Client: The target is a UPF0033 domain-containing protein from a Euryarchaeota archaeon.

Target sequence: MAAPHSQVLDVLGTYCPVPVIETRRVIRGLSEPLELKLLTDDPETLHDIPALLERTGGKVLSVEDHEPGGWCLTLRLEPQKSA

Starting binder: GPLSRSELLRIFNAELEYYLEDLVELFEEYVEEMGSVEKAKEYAKEIFFKGLVLSIPAFSPEEKEELIRYLEERGMFDKRFERIIALYLERKAQ

Computed backbone of the complex, before any changes:
């Protein structure tokens, strides 16, 4: 593999529930684990994403400030069983 | 120029259709957490629809404010949410 499976999901400028819905869509499409950098400037995302990951087996690896405002959440996402 | 109200509504309705299944699933989680369809509806109805409008990149800030005000004044958050509840109940019956 040339690089780890690492992607950026840019949801800057969107508001709850869009950031969590878009993250959930990424999870639903996975066939293997993914490290995702989620860019959000909606503070509700800081509460919604940990809750989503708890239900889907992933975890928040880090939360960093994002310039000029908002956050970059580094997430470990897990594929879901089809049943 | 600026989008007409009918164009704003058309675009919003398309966004709602695009996210509808996701909204129903999220609503189901709120019902589980809050223990009541009524409580979950009161919590989610403004969050869902204001959030969708605010998230539409084609709208100017002024268009977002106007559409939200229009929807609030017409009771459309409640009316639009009835569809989410109907779909939630259909999923529970399966």
């Amino acid at each position: 593999m040339a690089a780890p499976h690492s992607q950026v999901l840019d949801v800057l400028g969107t508001y709850c529930p869009v950031p969590v819905i878009e993250t959930r869509r990424v999870i639903r499409g996975l066939s293997e684990p993914l490290e995702l950098k989620l860019l959000t400037d909606d503070p509700e995302t800081l509460h919604d994403i940990p809750a989503l990951l708890e239900r889907t087996g992933g975890k928040v690896l880090s939360v960093e400030d994002h310039e000029p405002g908002g956050w970059c959440l580094t997430l470990r996402l897990e594929p879901q069983k089809s049943a | 120029g600026p989008l007409s109200r009918s164009e704003l509504l058309r675009i919003f309705n398309a966004e709602l259709e695009y996210y509808l299944e996701d909204l129903v699933e999220l609503f189901e989680e709120y019902v589980e957490e809050m223990g009541s369809v009524e409580k979950a509806k009161e919590y989610a109805k403004e969050i869902f629809f204001k959030g969708l409008v605010l998230s539409i990149p084609a709208f100017s800030p002024e268009e977002k404010e106007e559409l939200i005000r229009y929807l609030e004044e017409r009771g459309m958050f409640d009316k639009r949410f009835e569809r989410i509840i109907a779909l939630y109940l259909e999923r529970k019956a399966q």

Consultant: Every structure here, and every gain, loss or neutral effect, is a computational estimate rather than a measurement.

Client: What happens when the binder takes E25M, L54W and S55M together?

Consultant: The mutant is a far poorer predicted binder, with no reliable placement on the target. In the parent sequence, Glu25 forms salt bridges with target Arg24 and Arg28, Leu54 rests against target Tyr15, and Ser55 hydrogen-bonds to the Tyr15 backbone. Lost polar bonds and added bulk could both contribute.

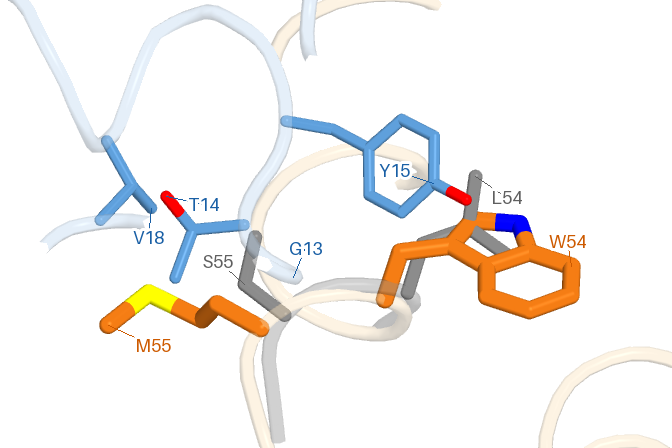
S55M and L54W overlaid on the parent pose near target Thr14 and Tyr15, with old side chains gray, new ones orange and target residues blue. Here and below, any dashes link polar atoms that lie close in one sampled model; a bond that most other predictions lack is treated as absent in the text.

Client: And G51I, in the binder's second helix?

Consultant: It is predicted to destabilize the complex greatly, leaving no trustworthy pose. Gly51 just grazes target Tyr15, Cys16 and Pro17, so a branched side chain probably has no room beside that loop.

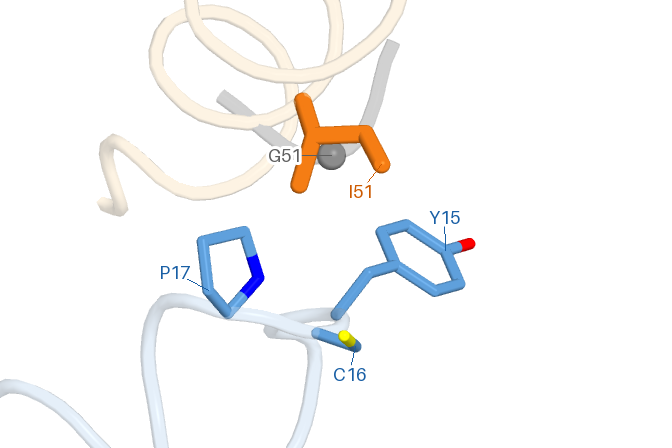
G51I beside target Tyr15, Cys16 and Pro17.

Client: How does Y19I fare in the first helix?

Consultant: Predicted binding is much poorer. Tyr19 lies against target Val18, Ile21 and Arg25 and hydrogen-bonds to Glu22. Isoleucine, shorter and without a hydroxyl, only brushes Ile21 and Arg25.

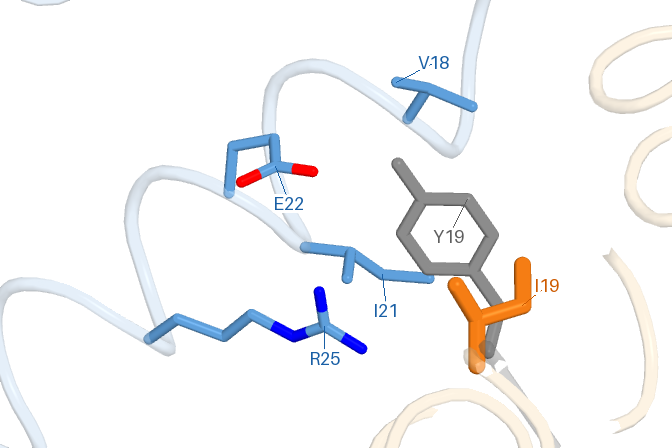
Y19I with target Val18, Ile21, Glu22 and Arg25.

Client: What about the charge reversal E62R?

Consultant: Predicted stability is essentially unchanged. Neither residue makes a lasting target contact from this third-helix position, and the parent sequence stays.

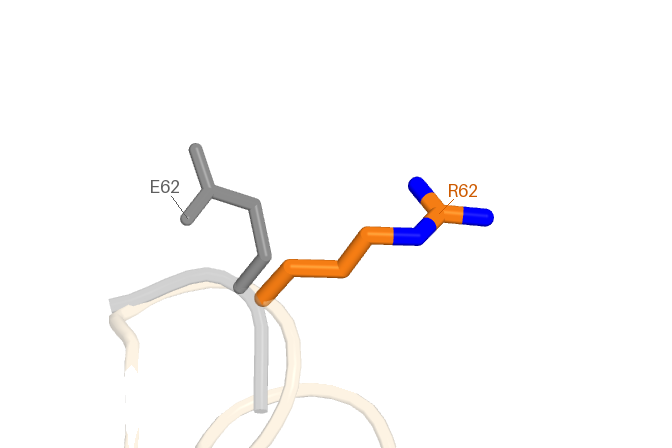
E62R, with no target residue near enough to show.

Client: Suppose we combine E25D, F48L and L52I.

Consultant: That gives a poorer predicted binder. The shorter Asp25 keeps target Arg24 but loses Arg28. Leu48 still meets target Pro17, and position 52 stays marginal. Binder Leu26 picks up target Ile21, but Leu23 and Ile47 lose their packing. No single substitution can be blamed.

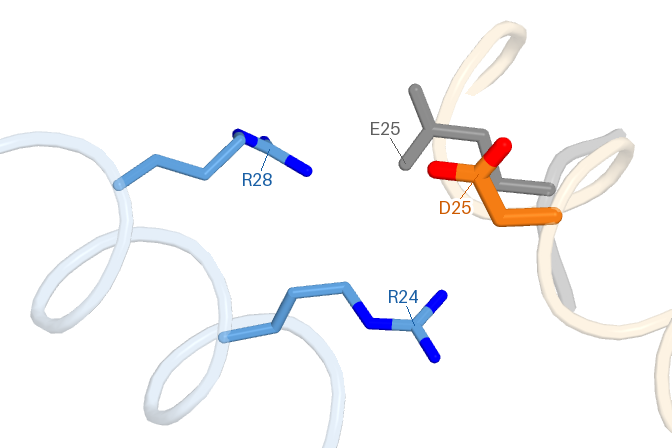
E25D with target Arg24 and Arg28.

Client: What does E29Q do?

Consultant: It is predicted to destabilize the complex. Glutamine still leans on target Arg55 but lacks the glutamate's salt bridges to Arg24 and Arg55. Since their shapes are similar, charge seems to be what counts.

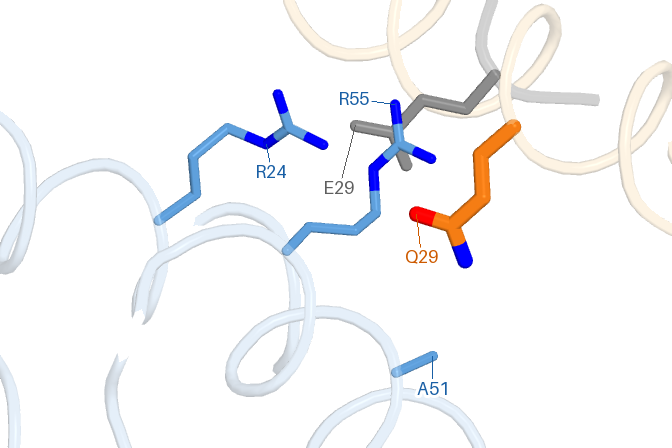
E29Q with target Arg24, Ala51 and Arg55.

Client: And S55Y by itself?

Consultant: The mutant is a much poorer predicted binder, and its pose is uncertain. Ser55 nestles against target Thr14 and Val18 while bonding to the Tyr15 backbone. Tyrosine also has a hydroxyl, but its ring is probably too large for that space.

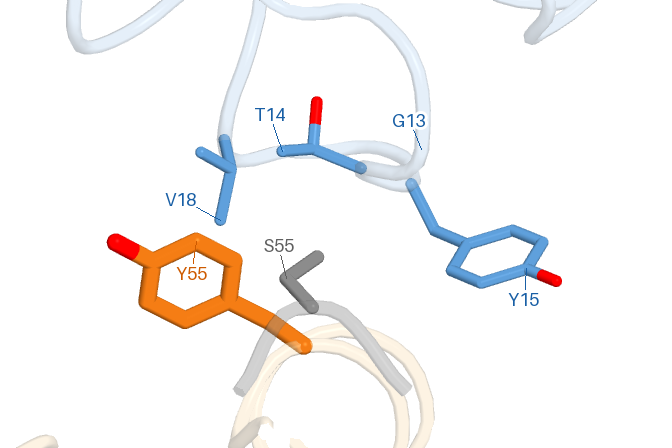
S55Y with target Gly13, Thr14, Tyr15 and Val18.

Client: What comes of D22N with E25Q?

Consultant: The pair is predicted to destabilize the complex severely, and no dependable pose emerges. Asp22 pairs with target Arg25 and Arg28, and Glu25 with Arg24 and Arg28. Amides preserve size but remove charge, suggesting that these arginines need acidic partners.

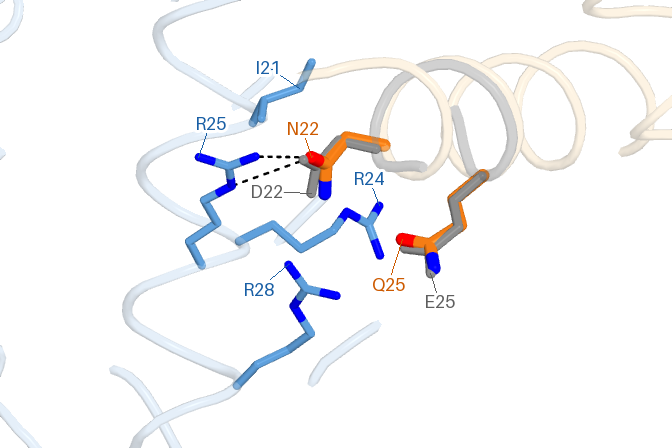
D22N and E25Q with target Ile21, Arg24, Arg25 and Arg28.

Client: How about L23I?

Consultant: It yields a poorer predicted binder. Leu23 sits against target Ile21, whereas isoleucine hardly reaches it. Branching nearer the backbone apparently spoils the fit.

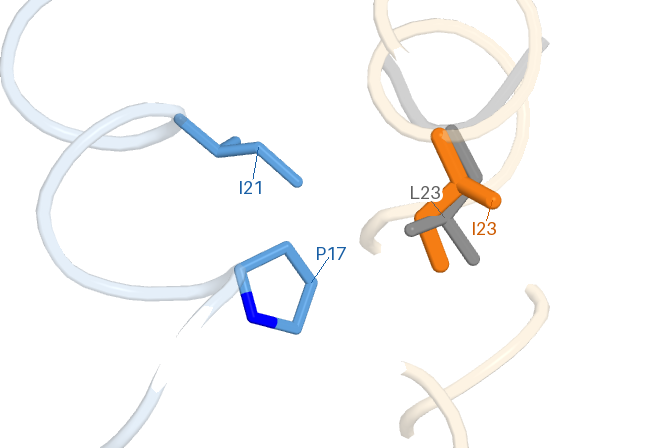
L23I near target Pro17 and Ile21.

Client: What about I47R and F59L?

Consultant: Together they are about neutral for predicted stability, so neither is kept. Position 47 trades packing against target Cys16 for a salt bridge with Glu44, perhaps an even exchange. Binder residue 59, in a loop, has no steady target contact either way.

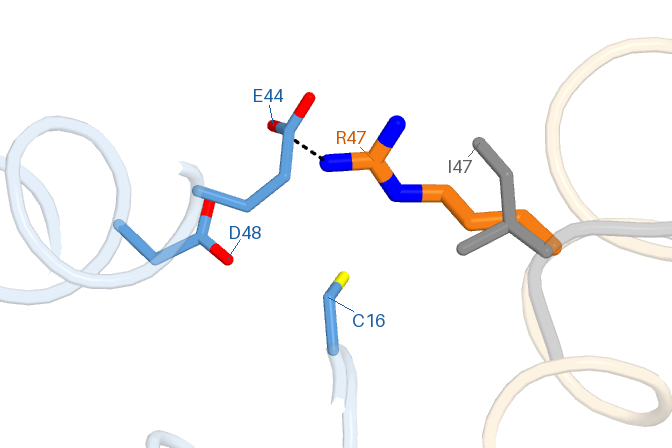
I47R with target Cys16, Glu44 and Asp48.

Client: And E25Y, F48M and L54W?

Consultant: This mutant is a far poorer predicted binder. Tyr25 gives up the salt bridges and merely skims target Arg28, while Met48 loses most of the phenylalanine's contact with target Pro17. Trp54 still lies against target Tyr15. The first two look costlier, though none is isolated here.

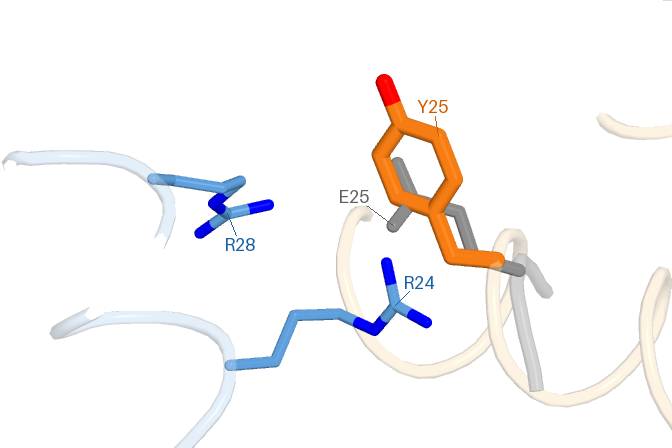
E25Y with target Arg24 and Arg28.

Client: What happens with Y18E, E33D and E72R?

Consultant: They are predicted to stabilize the complex, and this mutant becomes the parent sequence. Glu18 replaces the tyrosine's packing and side-chain hydrogen bond to target Arg25 with a salt bridge, keeping the backbone hydrogen bond. Asp33 reaches target Arg55, which Glu33 does not steadily contact. Arg72 has no lasting target partner. The new charge pairs plausibly help, but the credit belongs to the set.

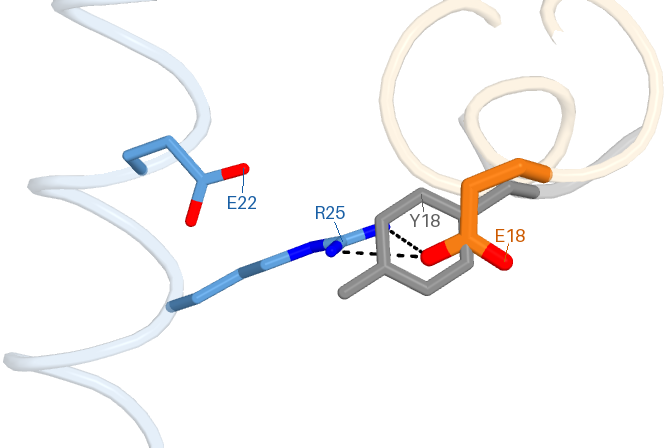
Y18E with target Glu22 and Arg25.

Client: On that parent sequence, what does E29D do?

Consultant: It makes a better predicted binder and is carried forward. Aspartate keeps the salt bridges to target Arg24 and Arg55 and still rests against Arg55. The unchanged contacts don't explain the gain, though a shorter acid may have less flexibility to lose on binding.

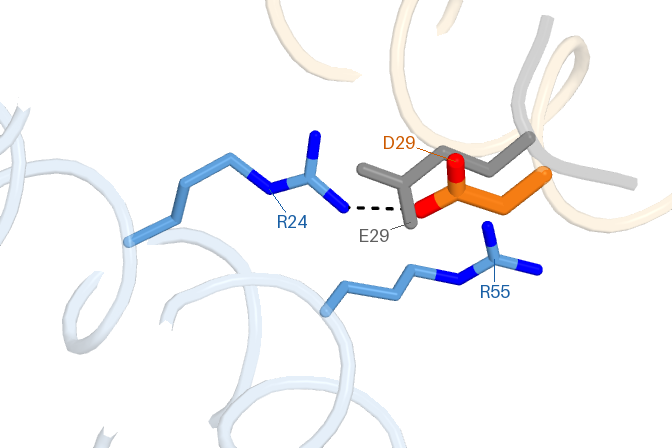
E29D with target Arg24 and Arg55.

Client: How do Y19F and G51L fare?

Consultant: They are predicted to destabilize the complex greatly, with no convincing pose. Phenylalanine cannot make Tyr19's hydrogen bond to target Glu22, and leucine adds bulk beside the target's Tyr15 to Pro17 loop. Given G51I, crowding alone might suffice, so the hydroxyl's worth remains unclear.

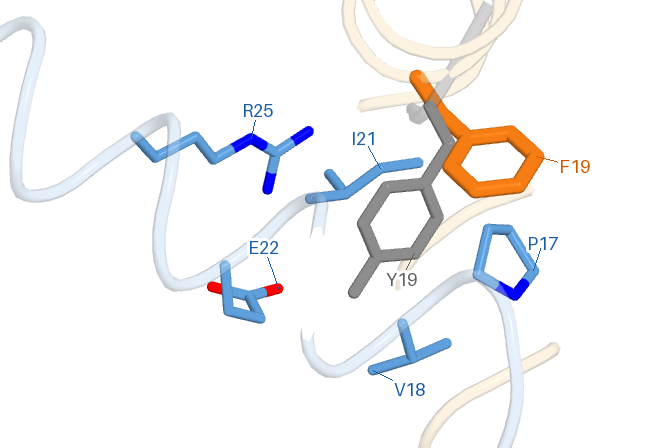
Y19F with target Pro17, Val18, Ile21, Glu22 and Arg25.

Client: What if Y19I comes with L26F?

Consultant: The result is a poorer predicted binder. Ile19 retains target Ile21 but loses Glu22 and Arg25. Where Leu26 makes only glancing contacts, Phe26 presses against target Cys16, Pro17, Val20 and Asp48, and binder Tyr43 gains a hydrogen bond to target Glu44. These additions apparently cannot make up for the tyrosine.

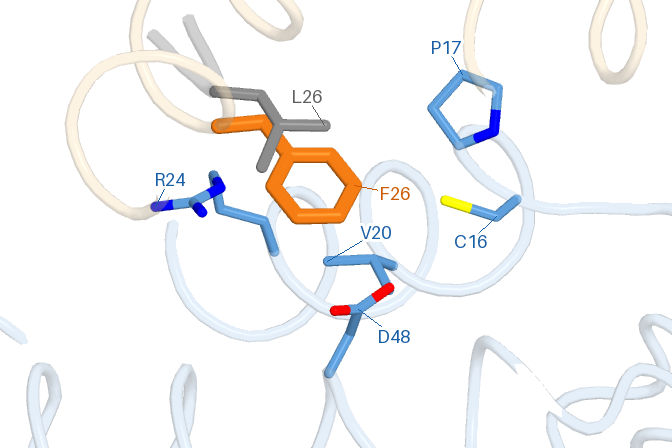
L26F with target Cys16, Pro17, Val20, Arg24 and Asp48.

Client: And L16V with R83E?

Consultant: This pair is predicted to stabilize the complex and joins the parent sequence. Neither position, in the binder's first and fourth helices, steadily touches the target before or after, so contacts offer no explanation. A more negative binder might suit the arginine-rich site, but that is conjecture.

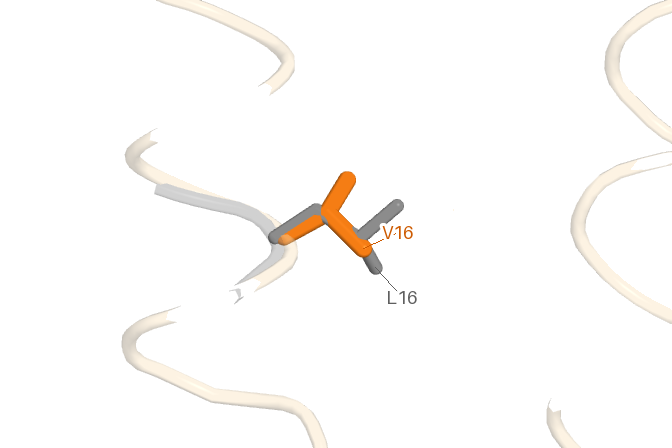
L16V, with no target residue near enough to show.

Client: What about L26F, I47V and F48W?

Consultant: Predicted binding is poorer. Phe26 adds target Pro17 and Asp48 to the leucine's Val20 contact, while Val47 and Trp48 keep target Cys16 and Pro17, respectively. The contacts don't account for the decline, although the larger rings may fit awkwardly together.

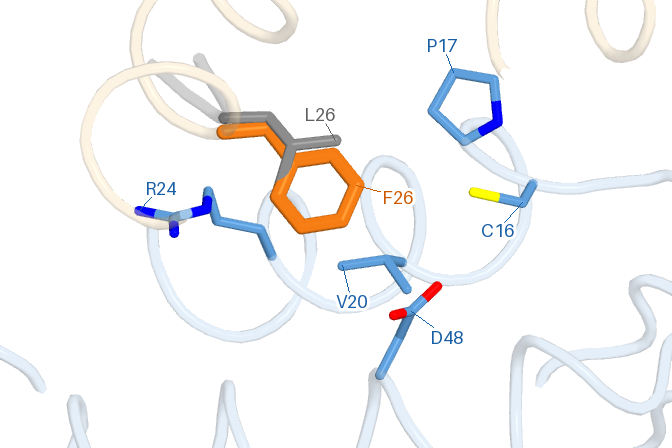
L26F with target Cys16, Pro17, Val20, Arg24 and Asp48.

Client: How do Y19V, Y30I and D33Y turn out?

Consultant: They are predicted to destabilize the complex sharply. Val19 keeps only target Ile21, and residue 30 stays peripheral. Tyr33 exchanges the salt bridge to target Arg55 for packing against Pro50, Ala51 and Glu54. Binder Glu18 also lets go of target Arg25, and Leu23 shifts from target Ile21 to Pro17. The new packing seems a poor substitute for the lost polar bonds.

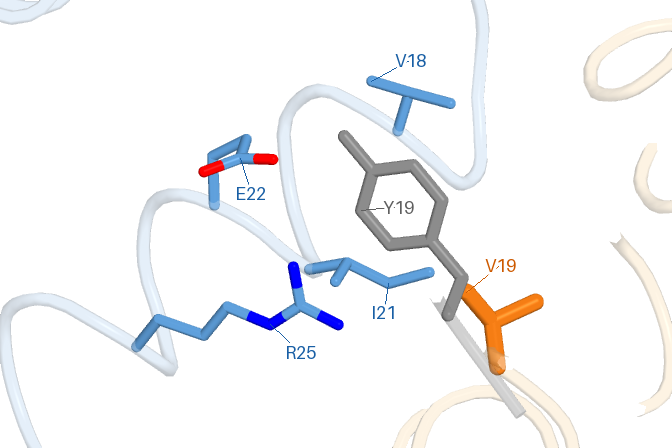
Y19V with target Val18, Ile21, Glu22 and Arg25.

Client: Which design is best overall?

Consultant: The one carrying L16V, Y18E, E29D, E33D, E72R and R83E. It is a far better predicted binder than the start, with a confidently modelled interface.

Final binder: GPLSRSELLRIFNAEVEEYLEDLVELFEDYVEDMGSVEKAKEYAKEIFFKGLVLSIPAFSPEEKEELIRYLRERGMFDKRFEEIIALYLERKAQ

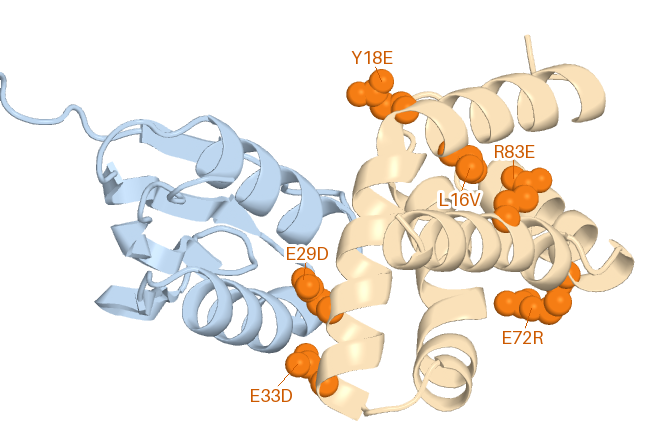
The final complex, with the target pale blue, the binder pale orange and side chains that differ from the start as orange spheres.

Client: So what does this target want from a binder?

Consultant: The predictions favor a row of acids along the binder's first helix, facing the target's arginines: Glu18 to Arg25, Asp22 to Arg25 and Arg28, Glu25 to Arg28, Asp29 to Arg24 and Arg55, and Asp33 to Arg55. At position 29, aspartate does better than glutamate, and glutamine worse.

Beside the acids, they favor Tyr19, which covers target Ile21 and Arg25 and bonds to Glu22, and Leu23 against target Ile21. Binder Leu26, Ile47, Phe48 and Leu54 supply hydrophobic contact with target Val20, Cys16, Pro17 and Tyr15, respectively, though position 47 appears to tolerate arginine. Next to the target loop, small residues are preferred: glycine at 51 and serine at 55.

The predictions argue against neutralizing the acids, shrinking Tyr19, putting isoleucine at 23, or adding bulk at 51 or 55.